Substitutions in a minibinder designed against a DUF4254 domain-containing protein

The target was a DUF4254 domain-containing protein from Nocardia nova.

Target sequence: MFQSDSYLSDEALPWVVREPESGQLPTAVQLLSVFQGNRFRDHELYRSAWAFVLLHRSRIETADSALVAEIDQRRLELIEEINEWSAQVHPLAHITLRIGALGTAVDRLARAWVEANHGLANVDAGTSASRRRWLRLAELVGGYNDLVQQSLGAARQWPTLAS

Starting binder sequence: MSKKKKKKKIKRLKRAFRSFQPMYKDAYDYIKKNGDPNEETIKILRQLKKIMEFIKEEIKEVED

All structures and binding outcomes described here were predicted by computation, and none was measured.

Mutant 1. R15F+S19T altered the first helix of the starting binder, which could not be placed reliably on the target, leaving the old residues without assignable contacts. The pair was predicted to be beneficial and became the parent sequence, the basis for further swaps. F15 lay against target N145, while T19 hydrogen-bonded to N145 and met target A28, V29 and V141. Threonine's added methyl group may suit this nonpolar patch, although neither swap was tested alone.

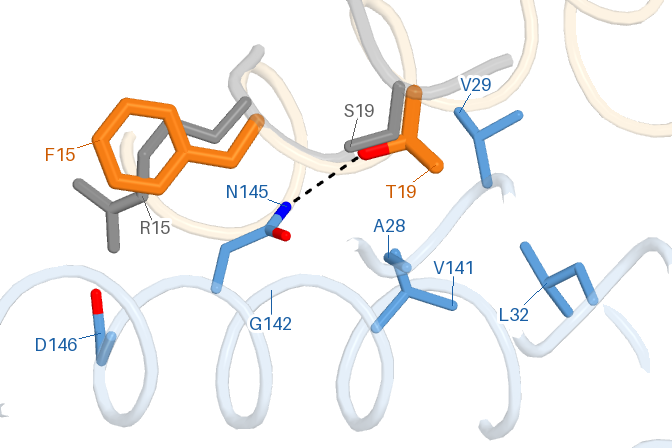
S19T and R15F near target A28, V29, V141 and N145, with old side chains gray, new ones orange and target residues blue. The close-ups each come from a single predicted structure, whose polar contacts are dashed; the text follows the consensus of the predictions, so the two can differ.

Mutant 2. I55M+E61R replaced, in the second helix, an isoleucine resting on target A138 and a glutamate salt-bridged to target R131. The predicted effect was neutral, and the parent sequence was kept. M55 still reached A138, whereas R61 brought a like charge close to R131. The bridge from position 61 thus seemed dispensable, perhaps because binder E57 and E58 remained.

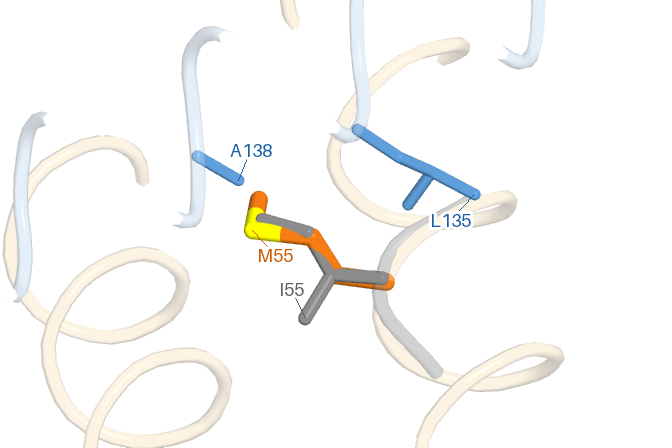
I55M beside target L135 and A138.

Mutant 3. F15S+Q21K changed the first-helix phenylalanine lying on target N145 and a glutamine with no persistent target contact. This mutant was predicted to be strongly beneficial and became the parent sequence. S15 hydrogen-bonded to N145, K21 likewise had no lasting partner, and binder K9 gained packing against target E139. A small hydroxyl plausibly suits the asparagine amide better than a ring does, though K21 may have contributed indirectly.

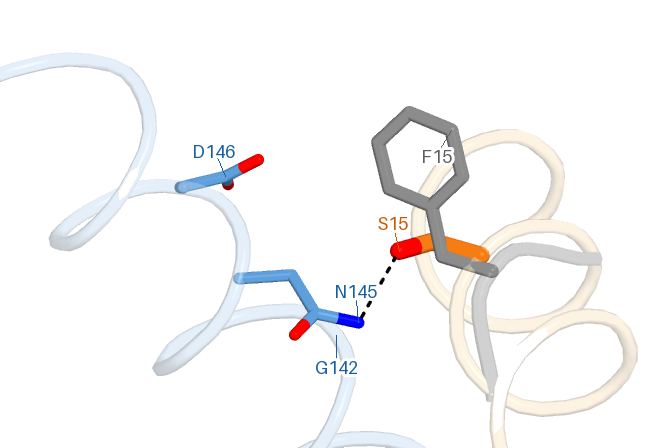
F15S with target G142, N145 and D146.

Mutant 4. A16G+M23W affected first-helix residues that sat against target A138 and V141 (A16) and V29 and L32 (M23). Modelling indicated a strongly deleterious result, so neither was retained. G16 only grazed the target. W23 extended to target W113, but binder T19 lost its packing on target A28 and V29. Glycine may have left a gap and loosened the helix, while the indole may have crowded its neighbors.

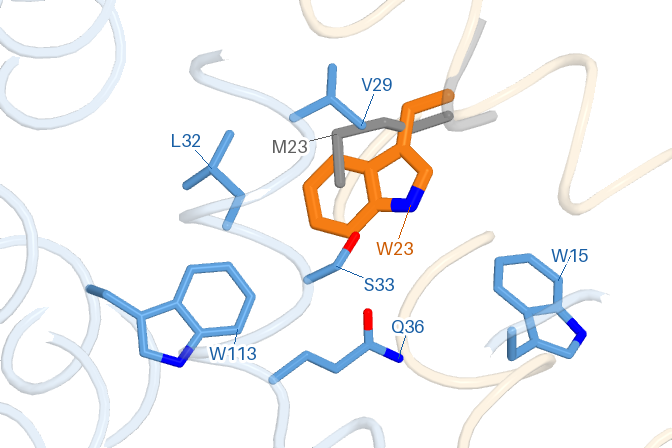
M23W among target V29, L32 and W113.

Mutant 5. A16G+F54E removed the same alanine from target A138 and V141, along with a second-helix ring spanning target R131, W134 and L135. The combination was predicted to be deleterious and was dropped. G16 again made scant contact, and E54 touched only R131. Lost hydrophobic packing at either position could account for this.

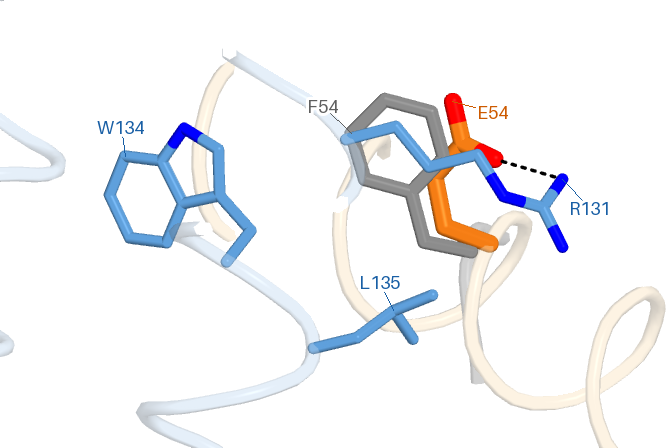
F54E facing target R131, W134 and L135.

Mutant 6. M23F+T41L exchanged the methionine on target V29 and L32 and a second-helix threonine that brushed target A12 and L13. A deleterious effect was predicted, and the parent sequence stood. F23 left V29 and lay on target L32, S33 and Q36, while L41 found no steady partner. Together with mutant 4, this suggested that flexible methionine fits here better than an aromatic ring.

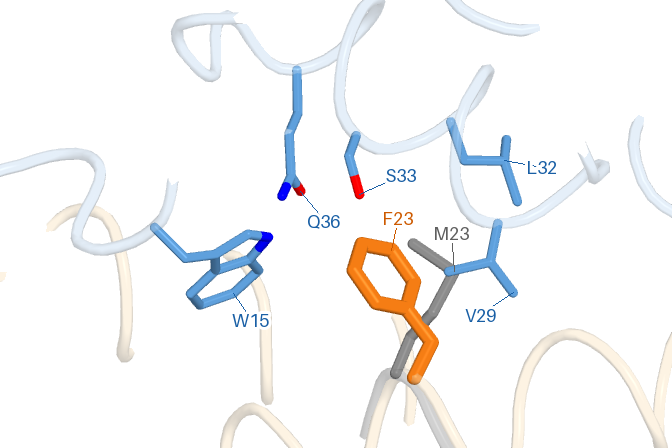
M23F near target V29, L32, S33 and Q36.

Mutant 7. N38T+E40N changed a loop asparagine that skimmed target E11 and a second-helix glutamate lying against that same residue. The swaps were predicted to be neutral and were not adopted. T38 made no lasting contact, whereas N40 stayed against E11 and hydrogen-bonded to its backbone. A new bond to a possibly mobile target loop may be worth little.

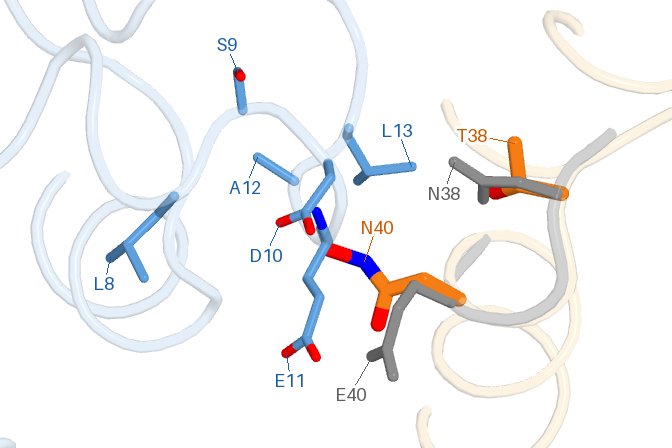
E40N and N38T alongside target D10, E11, A12 and L13.

Mutant 8. R12E+Q47L involved both helices. R12 had covered target G142 and G143 and formed a salt bridge with D146; Q47 had hydrogen-bonded to target N117 and touched L120 and W134. The mutant was predicted to be strongly deleterious and was discarded. The binder shifted, E12 disengaged, and L47 met target L32, Q36, W113 and W134. Binder K9 lost target E139, and S15 lost its bond to N145. Repulsion from D146 and loss of the N117 bond were both plausible causes.

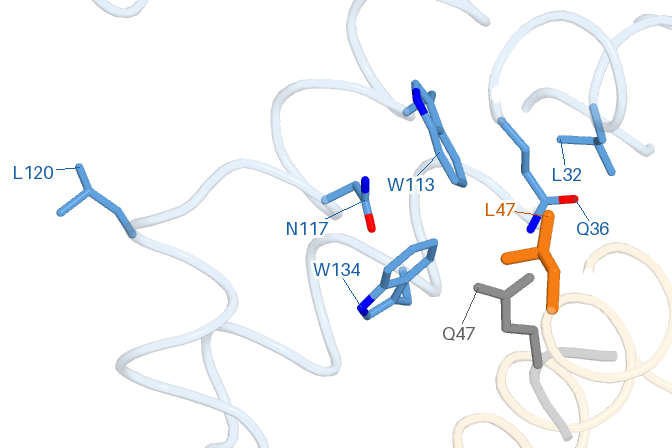
Q47L amid target L32, Q36, W113, N117 and W134.

Mutant 9. S15E+F54L replaced the serine bonded to target N145 and the phenylalanine on target R131, W134 and L135. The prediction was strongly deleterious, leaving the parent sequence in place. E15 rested on target G142 without the hydrogen bond, and L54 no longer reached L135. A carboxylate may be unwelcome near target D146, and leucine probably covered less surface than the ring.

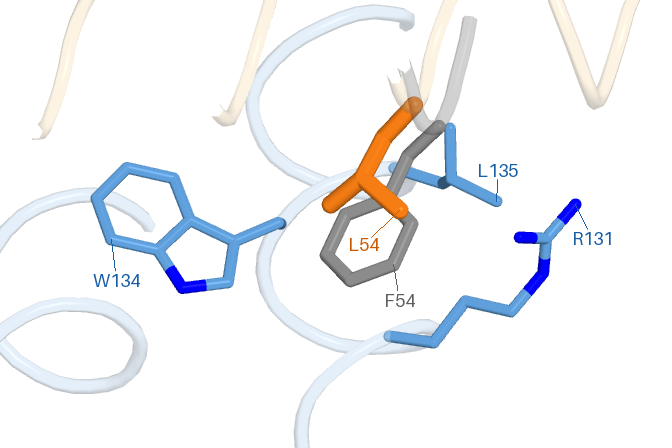
F54L against target R131, W134 and L135.

Mutant 10. R12H+Y30V substituted the arginine engaging target G142, G143 and D146 and a first-helix tyrosine lying on target P14. The pair was computed to be neutral and was not carried forward. H12 still covered the glycines and hydrogen-bonded to D146, while V30 only brushed target W15. A hydrogen bond apparently could stand in for the salt bridge.

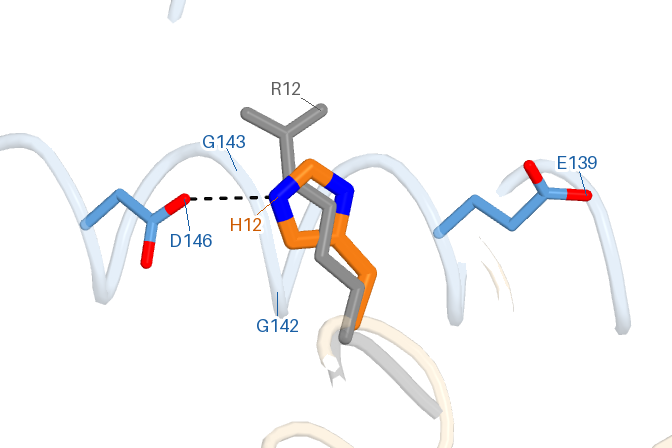
R12H over target G142, G143 and D146.

Mutant 11. I55L+E58K changed the isoleucine on target A138 and a second-helix glutamate that paired with target R131 and touched L135. Predicted to be strongly deleterious, this mutant was set aside. L55 and K58 kept the contacts with A138 and L135, respectively, but both position 58 and binder E57 lost their bridges to R131. Charge reversal was a likely cause, although the leucine could not be excluded.

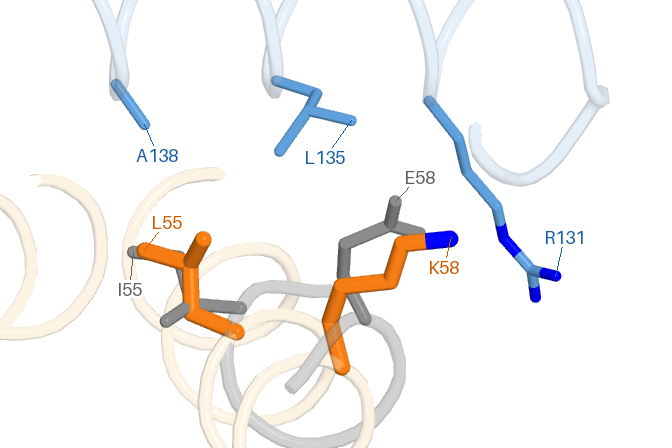
E58K and I55L with target R131, L135 and A138.

Mutant 12. L13K+I55L swapped a first-helix leucine lying against target E139 and, again, the isoleucine on target A138. The predicted outcome was strongly deleterious, and the parent sequence was retained. Despite its complementary charge, K13 made no steady contact, while L55 touched target L135 and A138. Binder K9 lost packing on E139, and E61 lost its bridge to target R131. Position 13 may need a nonpolar side chain; the contacts of L55 showed no obvious defect.

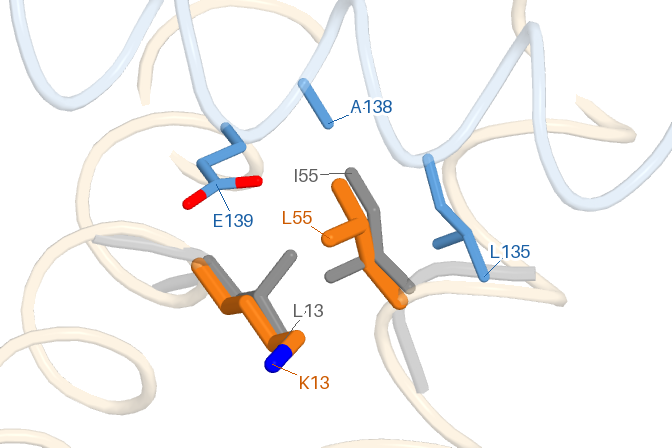
I55L and L13K near target L135, A138 and E139.

Mutant 13. R12P+E57K removed the arginine paired with target D146 and a second-helix glutamate paired with target R131. These swaps were predicted to be strongly deleterious and were rejected. P12 and K57 made only glancing contacts, and binder K9 lost its bridge to target E139. Proline probably disturbed the first helix, while lysine put a positive charge near R131.

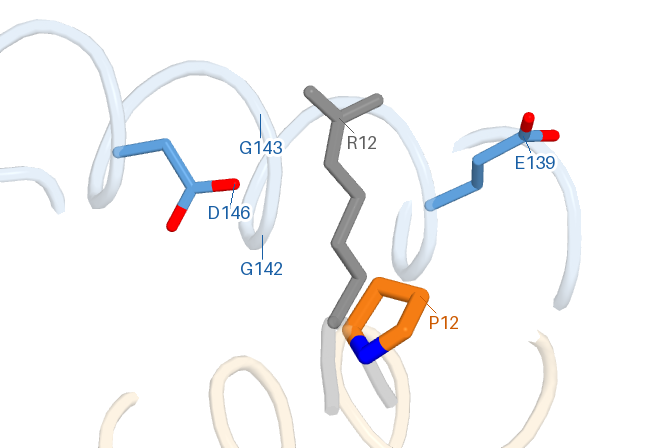
R12P beside target E139, G142, G143 and D146.

Mutant 14. R12Y+Y30S revisited the arginine on target G142, G143 and D146 and the tyrosine on target P14. A neutral effect was predicted, so the parent sequence remained. Y12 lay across the glycines and hydrogen-bonded to D146, much as histidine had, while S30 had no stable contact. Position 12 appeared to accept varied hydrogen-bond donors, and the P14 contact seemed to matter little.

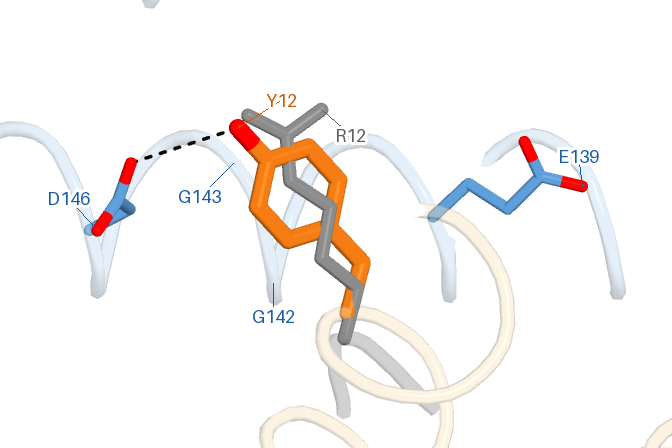
Y12, from the R12Y swap, with target G142, G143 and D146.

Mutant 15. S15E+E57Q altered the serine bonded to target N145 and the glutamate bridged to target R131. This combination was predicted to be strongly deleterious and was not kept. E15 made only marginal contact with target G142 and N145, while Q57 held R131 through a hydrogen bond. As in mutant 9, suspicion fell on E15, though the lost charge at position 57 may also have mattered.

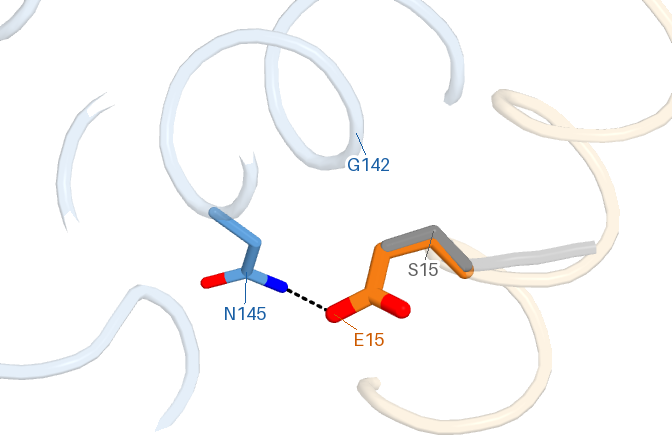
S15E next to target G142 and N145.

Mutant 16. K9A+E57D shortened a first-helix lysine salt-bridged to target E139 and the glutamate bridged to target R131. The mutant was predicted to be deleterious and was not adopted. A9 made no steady contact, and D57 scarcely reached R131. Aspartate preserved the charge, so side-chain length probably mattered for that bridge, but the two losses could not be separated.

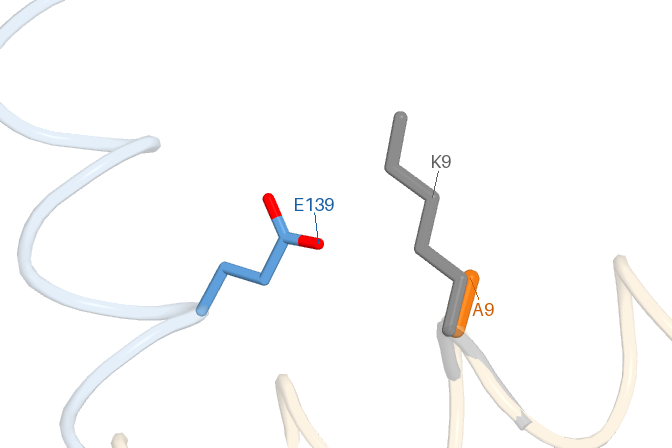
K9A opposite target E139.

The best design overall was mutant 3, which differed from the start by R15S+S19T+Q21K. It was predicted to be far better than the starting binder, with a confidently modelled interface.

Final binder sequence: MSKKKKKKKIKRLKSAFRTFKPMYKDAYDYIKKNGDPNEETIKILRQLKKIMEFIKEEIKEVED

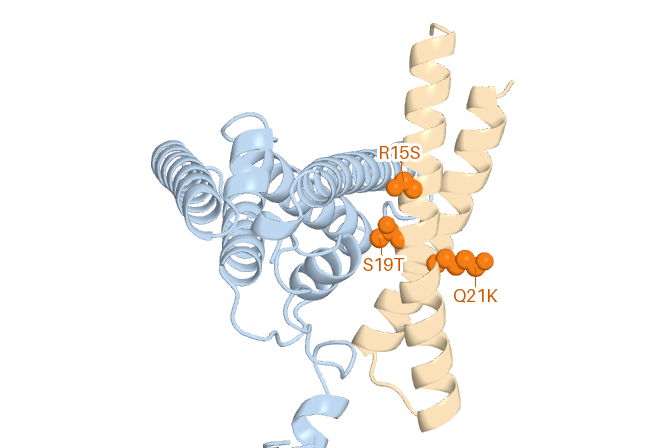
The final complex, with the target pale blue, the binder pale orange and side chains differing from the start as orange spheres.

The predictions favored a nonpolar center bordered by matched polar groups, although paired swaps left individual contributions uncertain. On the binder's first helix, they favored small hydroxyl residues (S15 and T19) at target N145, alanine at 16 against target A138 and V141, and methionine at 23 on target V29 and L32. Binder K9 and L13 suited target E139, and position 12 accepted arginine, histidine or tyrosine to cover the glycines and bond to target D146. Binder F20, never varied, rested on target L32, L137 and A138.

On the second helix, the predictions favored Q47 at target N117, an aromatic F54 over target W134 and L135, isoleucine or methionine at 55, and glutamates at 57 and 58 facing target R131. Binder I44 and I51 added untested nonpolar packing, while positions 30, 38, 40 and 61 appeared tolerant. The models argued against glutamate at 12 or 15, proline at 12, glycine at 16, aromatics at 23, smaller residues at 54, lysine at 13, 57 or 58, shortened salt-bridge partners and, possibly, leucine at 47 or 55.